The target was a DUF5329 domain-containing protein from Holophagaceae.

Target sequence: MIPVPLLLLVAPAPMPEAQKIEALIQAVADLQGAVFFRNGSQHAPKEAAEHLRLKWKNAGRKVKTAPEFIQYCASGSSLSGKPYEIRFRDGRTVLARDWLWTELKRMEAKP

Starting minibinder: MNFSVDAIDMMFELFYDFRHKPVTDYMKAELKRKLRGIFEKNGVEATEEEFNAFYEPFLELIKESQ

The predicted pose of the binder on its target:
Amino acid sequence: MIPVPLLLLVAPAPMPEAQKIEALIQAVADLQGAVFFRNGSQHAPKEAAEHLRLKWKNAGRKVKTAPEFIQYCASGSSLSGKPYEIRFRDGRTVLARDWLWTELKRMEAKP
Amino acid sequence: MNFSVDAIDMMFELFYDFRHKPVTDYMKAELKRKLRGIFEKNGVEATEEEFNAFYEPFLELIKESQ
Repeated sequence: MIPVPLLLLVAPAPMPEAQKIEALIQAVADLQGAVFFRNGSQHAPKEAAEHLRLKWKNAGRKVKTAPEFIQYCASGSSLSGKPYEIRFRDGRTVLARDWLWTELKRMEAKP
Repeated sequence: MNFSVDAIDMMFELFYDFRHKPVTDYMKAELKRKLRGIFEKNGVEATEEEFNAFYEPFLELIKESQ
């Protein structure tokens, strides 16, 4: 018979990194009234999410964690070196990497 | 031809930048120029024939996405 206190030592596993990356891409896809800026061009959130998913698949073993995904896939243009940006309905513009980092921290803070 | 991860990322970005542009002689010239730039930046050596064999299907993918 296993005592109940001993069972409490088995903590739930943290969210797998791939599930975190999926959630970040979906958070981009679900943006309402926002546009994604890349190389001076506007892109719809769902199209931006498609592009980020292709970059993630192409990165292969180079990207194993959500922070690496933000750094390698979602921070800036391979063509121009310019950072990706998100402009919200109210006109506020932020760096995509900063927005995604905030989303990741929010996600990881929810036990 | 073998493309690096970086070259492929640039090609994805080029595709999404161009997929909504009207297909005109100007657009085709710009697409070709930018694709040559990707080859050059990434050290991809190709004859004119090899480059065009890649460019033509790339342009067709963009047309099909519209």

Every structure and outcome here was predicted by computer, not measured in a lab.

Round 1 put E13K/L14F into the starting binder, and the predicted effect was negative. In the binder's first helix, E13 had hydrogen-bonded to target N39, S77 and the backbone of S78, while L14 had rested against target L79. The variant could not be placed reliably. A charge reversal near target R38 was a plausible cause, though the bulkier F14 may have contributed.

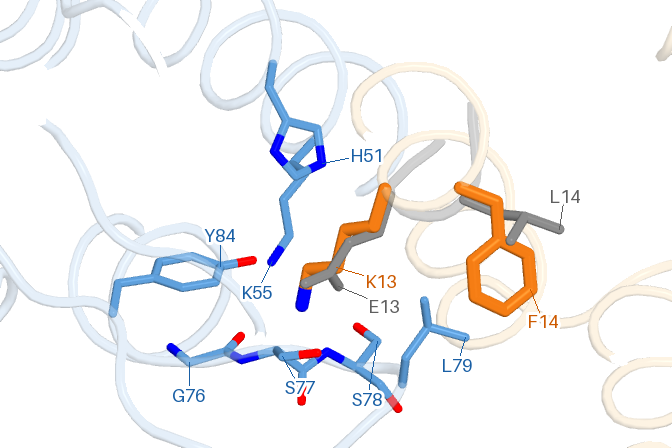
E13K/L14F overlaid on the starting pose, with old side chains in gray, new ones in orange, and target residues including H51, K55, S77 and L79 in blue. Throughout, dashed lines are the polar contacts of just the one model drawn; the text follows the consensus of the predictions, so the two can differ.

Round 2 tried E13D alone. Predicted affinity was higher, and this variant became the incumbent, the design to beat. The shorter acid gave up glutamate's hydrogen bond to target N39 but kept those to S77 and the S78 backbone. It added hydrogen bonds to target H51 and Y84 and a salt bridge with K55, suggesting that its carboxylate sat better among these polar groups.

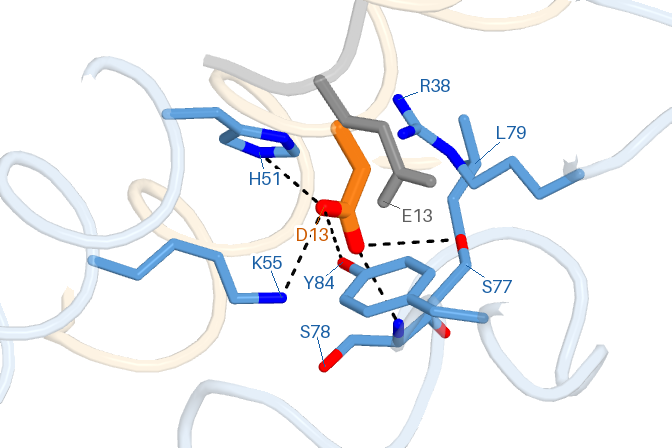
E13D among target R38, H51, K55, S77, S78 and Y84.

In round 3, D9L/Y26E/K41R was computed to be favorable, and all three substitutions were carried forward. Binder D9 had formed a salt bridge with target K55 and a hydrogen bond to S78; leucine instead nestled against K55, A59 and Y72. In the binder's second helix, R41 hydrogen-bonded to the backbone of target L79, where lysine had found no lasting partner. Position 26 stayed out of the interface. The new nonpolar packing, the new hydrogen bond or both could have supplied the gain.

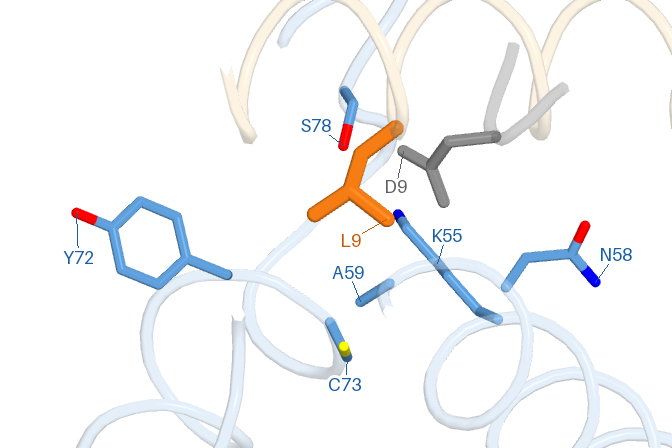
D9L beside target K55, A59, Y72 and S78.

Round 4 introduced L9Q/F12W/L14N, and predicted affinity was far lower. Binder L9 had touched target K55, A59 and Y72, F12 had lain along H51, L54, K55 and N58, and L14 had met L79. No trustworthy arrangement emerged for the variant. Making both leucines polar while enlarging the ring at position 12 could have spoiled the fit in several ways.

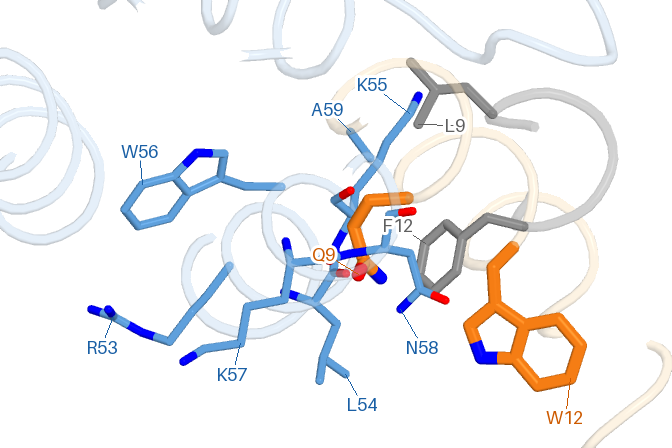
F12W and L9Q superimposed on the incumbent's pose, near target L54, K55, N58 and A59.

I8K/D13N, in round 5, was predicted to be very harmful. Binder I8 had leaned on target K62, and D13 had paired with target K55. The variant's position was uncertain, but the chemistry suggested an explanation: it added a positive charge near one lysine and removed the negative partner of another.

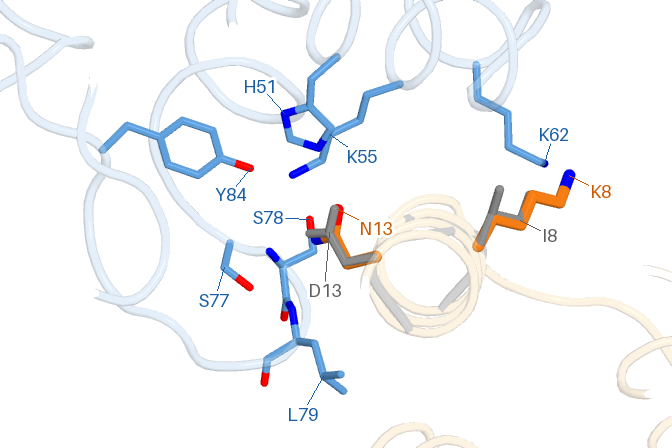
D13N and I8K mapped onto the incumbent's pose, with target K55, K62 and S78.

Round 6 restored glutamate with D13E. The predicted effect was about neutral, so the incumbent kept D13. Glutamate preserved the salt bridge with target K55 and added hydrogen bonds to S77, Y84 and the L79 backbone, while binder L14 lost touch with L79. Either acid served here, implying that aspartate's earlier advantage depended on the surrounding sequence.

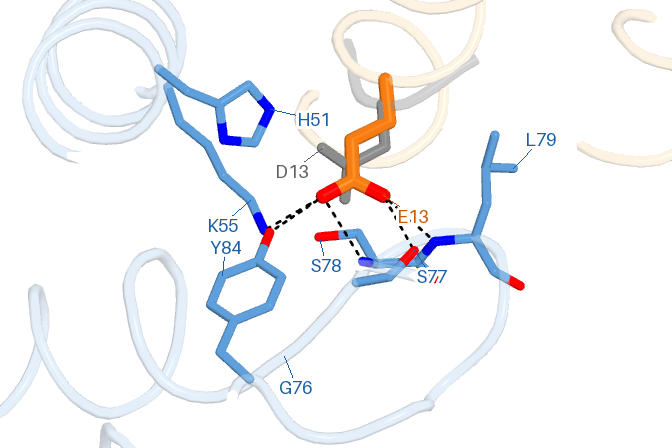
D13E with target K55, S77, S78, L79 and Y84.

Round 7 brought D6N/F12I, which had a strongly positive predicted effect and became the incumbent. Binder D6 had only grazed target Y72, and N6 made no consistent contact. I12 retained the ring's contacts with target L54, K55 and N58 but let go of H51. Nearby, binder V5 shifted from target Y72 to A59, I8 moved from K62 to N58, and D13 settled against S77. The smaller, branched side chain may have seated the helix better, although F12I was never tested apart from D6N.

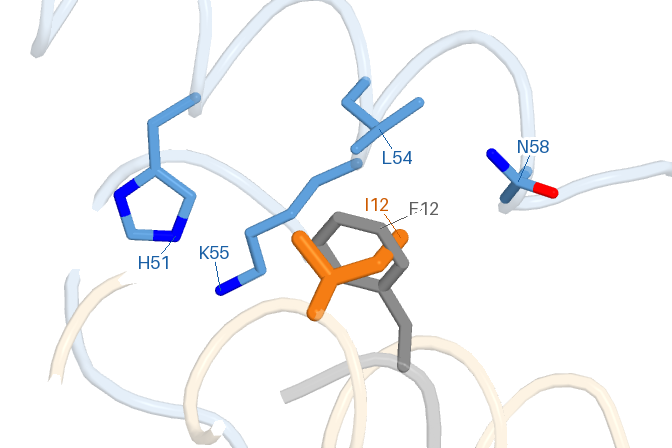
F12I against target H51, L54, K55 and N58.

With H20M/I38K/R41I in round 8, predicted affinity fell sharply. The binder's loop residue H20 had hydrogen-bonded to target E47, while I38 had touched target L79 and R41 had bonded to its backbone. The new contacts could not be established. Methionine and isoleucine side chains could not donate those hydrogen bonds, and lysine brought charge to a nonpolar contact, so each substitution was suspect.

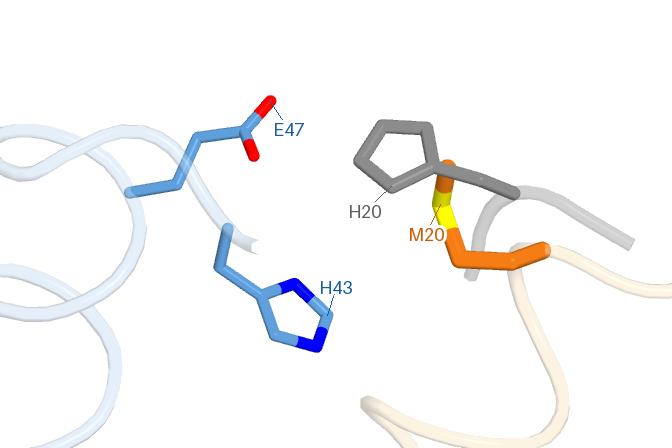
H20M near target H43 and E47.

Round 9 tested Y16F, which was predicted to be harmless but no improvement, so Y16 stayed. Removing the hydroxyl cost a hydrogen bond to target E50. The ring still lay against target E47 and H51, now touching E50 as well, and the backbone still bonded to R38. The hydroxyl therefore appeared dispensable.

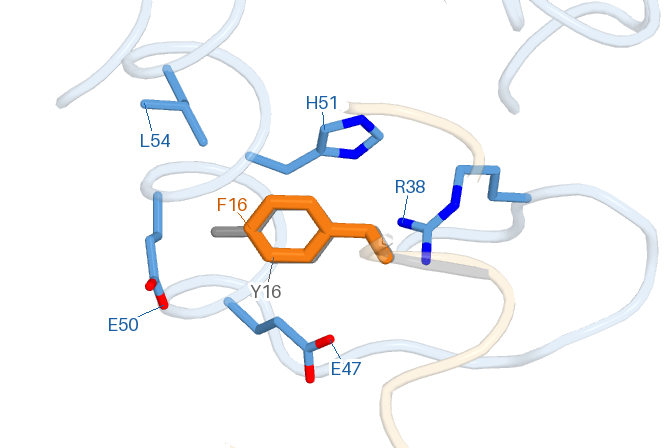
Y16F alongside target R38, E47, E50 and H51.

In round 10, L14R was computed to be highly unfavorable. Binder L14 had joined M10 and I38 around target L79, and with arginine there, no dependable binding geometry was found. A long, charged side chain probably disrupted this small hydrophobic cluster.

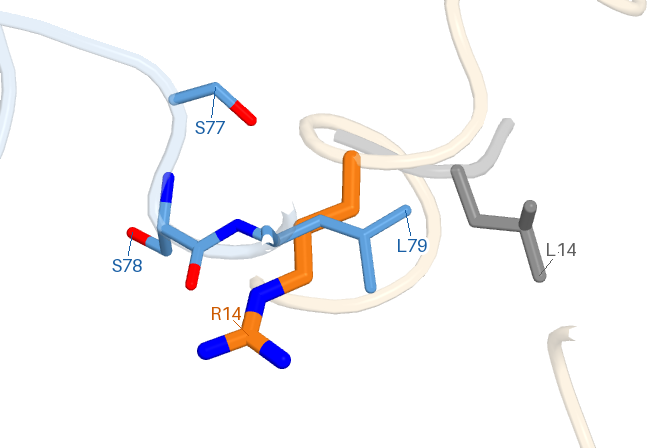
L14R placed on the incumbent's pose, next to target S77, S78 and L79.

Round 11 combined R19A/R41H, and predicted affinity was lower. Binder R19 had formed a salt bridge with target E50, and R41 had reached the backbone of target L79. Neither shorter replacement kept a stable contact. Arginine's reach seemed useful, but the pairing left open which loss mattered more.

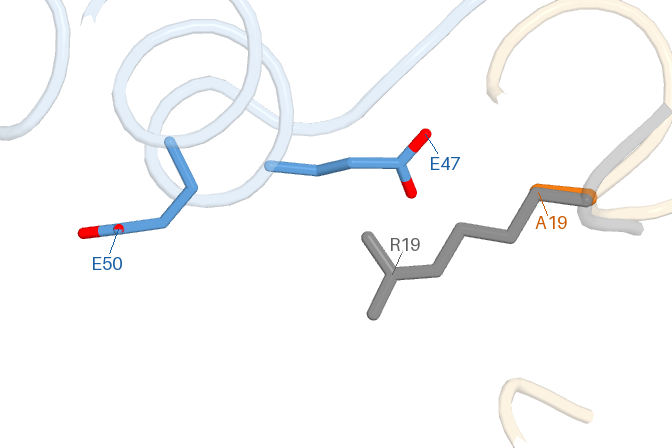
R19A opposite target E47 and E50.

Y16R/D17N/R41A followed in round 12, with a strongly negative predicted effect. It removed the binder's ring from beside target E47 and H51, neutralized the acid paired with target R38, and cut back the side chain bonded to the L79 backbone. The variant had no clear placement, and the damage could not be assigned to any one change.

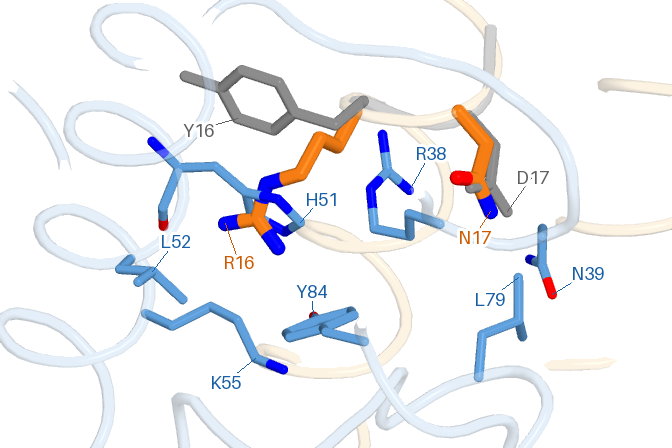
Y16R and D17N overlaid on the incumbent's pose, with target R38, N39 and H51.

Round 13 made the single substitution I12K, and predicted affinity was much lower. Isoleucine had fitted against target L54, K55 and N58, whereas the lysine variant could not be positioned with any certainty. The likely problem was a positive charge forced against a leucine and close to another lysine.

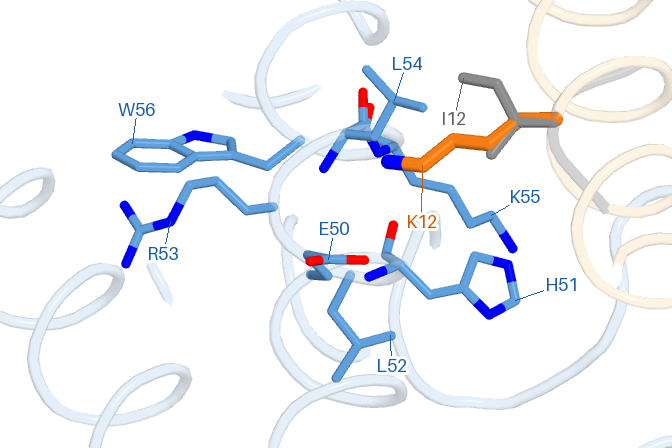
I12K superimposed on the incumbent's pose, facing target H51, L54 and K55.

In round 14, L9F/M10Q/Y16F was predicted to be harmful. Binder F9 kept leucine's contact with target K55 but exchanged N58 for A59 and C73. Q10 stayed against target S78 and L79, as methionine had, and added a hydrogen bond to the S78 backbone. Elsewhere, binder D13 lost its packing against K55, and R41 lost its bond to L79. Since Y16F had been neutral alone and made the same contacts here, suspicion fell on positions 9 and 10.

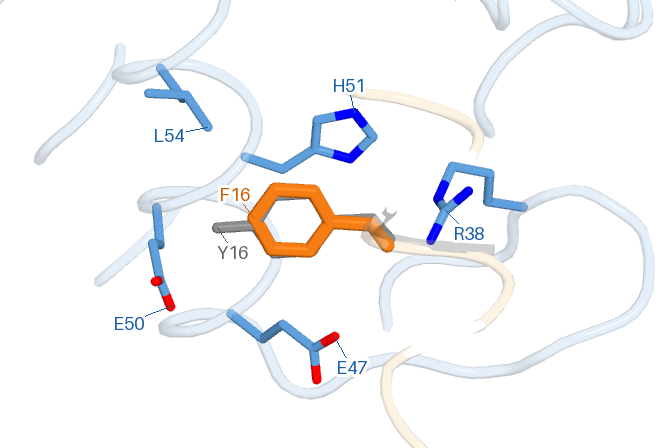
Y16F amid target R38, E47, E50, H51 and L54.

Round 15 tried Y16T, and the predicted effect was negative. Threonine still touched target H51 and made new hydrogen bonds to R38 and H51, but it lost tyrosine's contacts with E47 and E50. Set beside Y16F, this suggested that the broad aromatic surface was worth more than side-chain hydrogen bonding at this position.

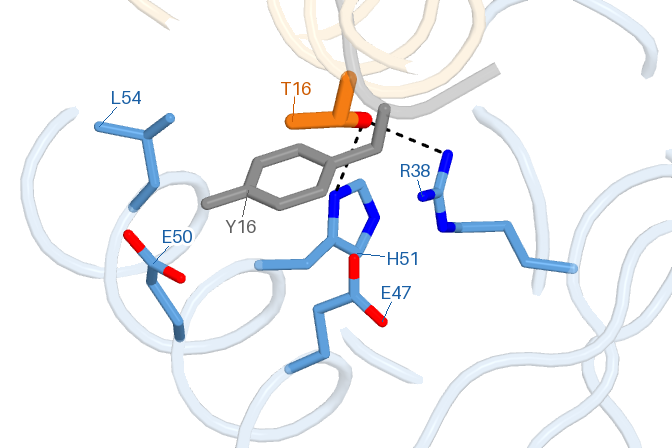
Y16T with target R38, E47, E50 and H51.

D13S/Y16S/R41Y, in round 16, was computed to be very unfavorable. Binder D13 had linked target H51, K55, S78 and Y84, Y16 had covered E47 and H51, and R41 had held the L79 backbone. The modelled complex was too uncertain to show what replaced these contacts. Serines offered neither the charge nor the ring, and tyrosine may have been a poor stand-in for arginine.

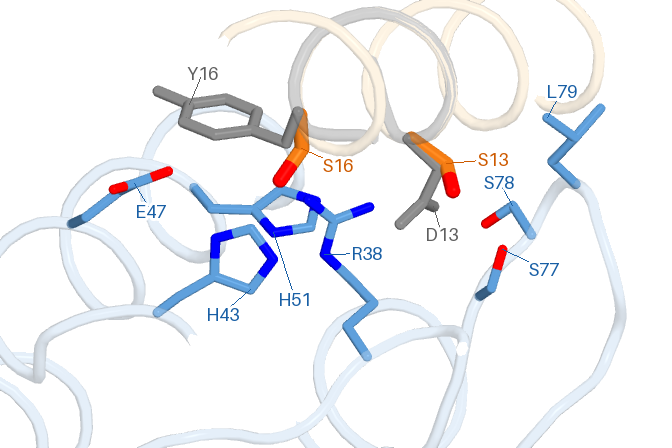
D13S and Y16S mapped onto the incumbent's pose, near target R38, E47, H51 and S77.

Round 17 changed the second helix with I38Q, and predicted affinity was far lower. Glutamine touched target L79 just as isoleucine had, but binder R41 lost its hydrogen bond to that residue's backbone, while D13 gained one to target S78. These modest shifts did not fully explain so large a drop. A polar amide may simply have been a poor neighbor for the leucine.

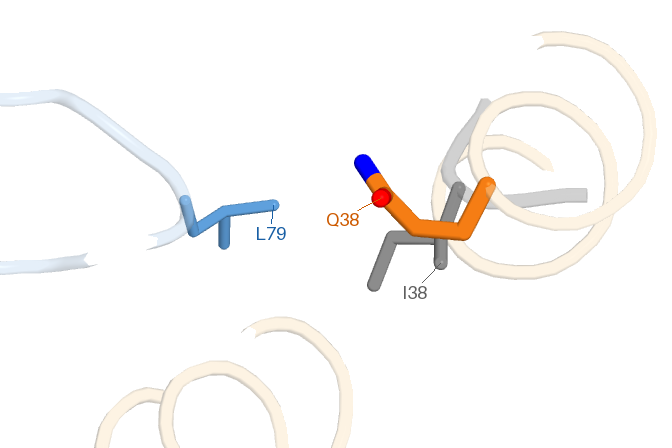
I38Q beside target L79.

For L9K/I12L/D17S in round 18, the predicted effect was strongly negative. Binder L9 and I12 had both lain against target K55 and N58, and D17 had engaged R38 and N39. The variant gave no reliable complex. Charge repulsion near K55 and the missing salt bridge to R38 were reasonable suspects, while the effect of I12L itself remained unknown.

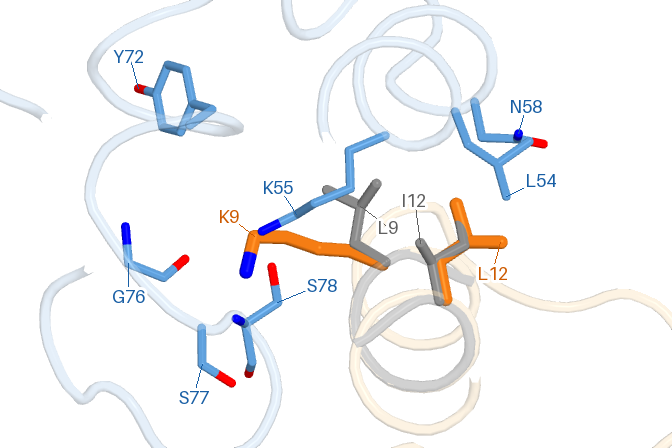
I12L and L9K placed on the incumbent's pose, with target L54, K55, N58 and Y72.

Round 19 paired L9Q/Y16T and was computed to be unfavorable. Binder Q9 stayed against target K55 and traded leucine's packing with N58 for hydrogen bonds to the backbones of K55 and N58. T16 again lost the contacts with target E47 and E50. Because Y16T alone had been unfavorable, the cost of L9Q, if any, was unclear; its new bonds did not rescue the variant.

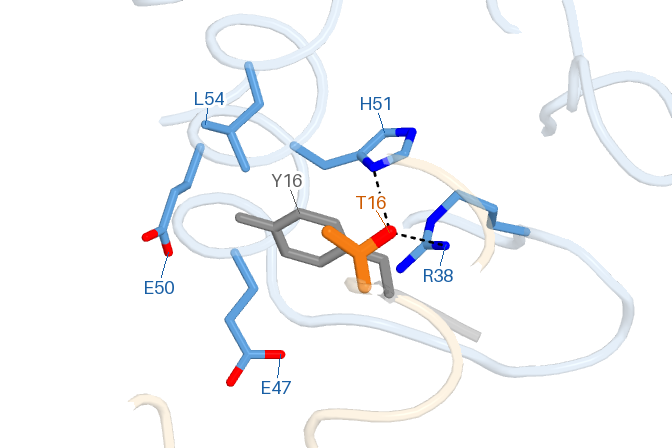
Y16T near target R38, E47, E50, H51 and L54.

The best design overall was the incumbent from round 7. It carried D6N/D9L/F12I/E13D/Y26E/K41R, and its predicted affinity was far higher than the starting binder's, with a confidently modelled interface.

Final minibinder: MNFSVNAILMMIDLFYDFRHKPVTDEMKAELKRKLRGIFERNGVEATEEEFNAFYEPFLELIKESQ

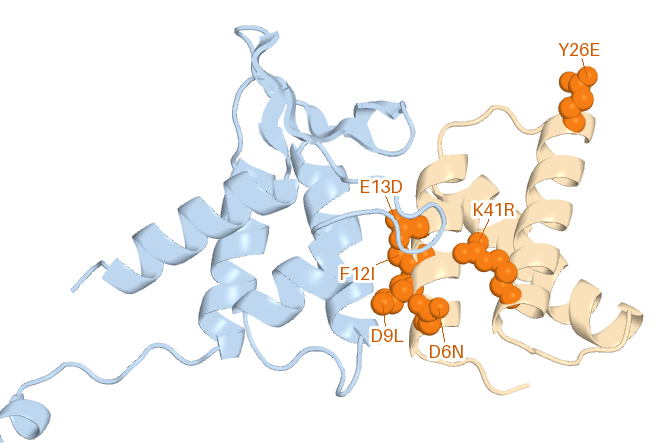
The whole final complex, with the target in pale blue, the binder in pale orange and side chains that differ from the start as orange spheres.

For this target, the predictions favored a binder whose first helix set an acid between nonpolar patches. That acid, at position 13, met target H51, K55, S77, S78 and Y84, with aspartate matching or beating glutamate. On one side, binder V5, I8, L9 and I12 lined the target helix from L54 to A59, and the best design had a compact hydrophobic residue at 12. On the other, binder M10, L14 and the second helix's I38 surrounded target L79. Position 16 did best with an aromatic ring, either tyrosine or phenylalanine. Around this core, binder D17 paired with target R38, R19 with E50, H20 with E47 and R41 with the L79 backbone, although these positions were only changed in combinations.

The clearest things to avoid, according to the predictions, were positive charge at binder position 12 or 14, a polar residue such as glutamine at 38, and a small side chain in place of the ring at 16. Every variant without an acid at 13 also fared worse, though each carried other substitutions. Extra hydrogen bonds did not make up for giving away well-placed nonpolar or aromatic side chains.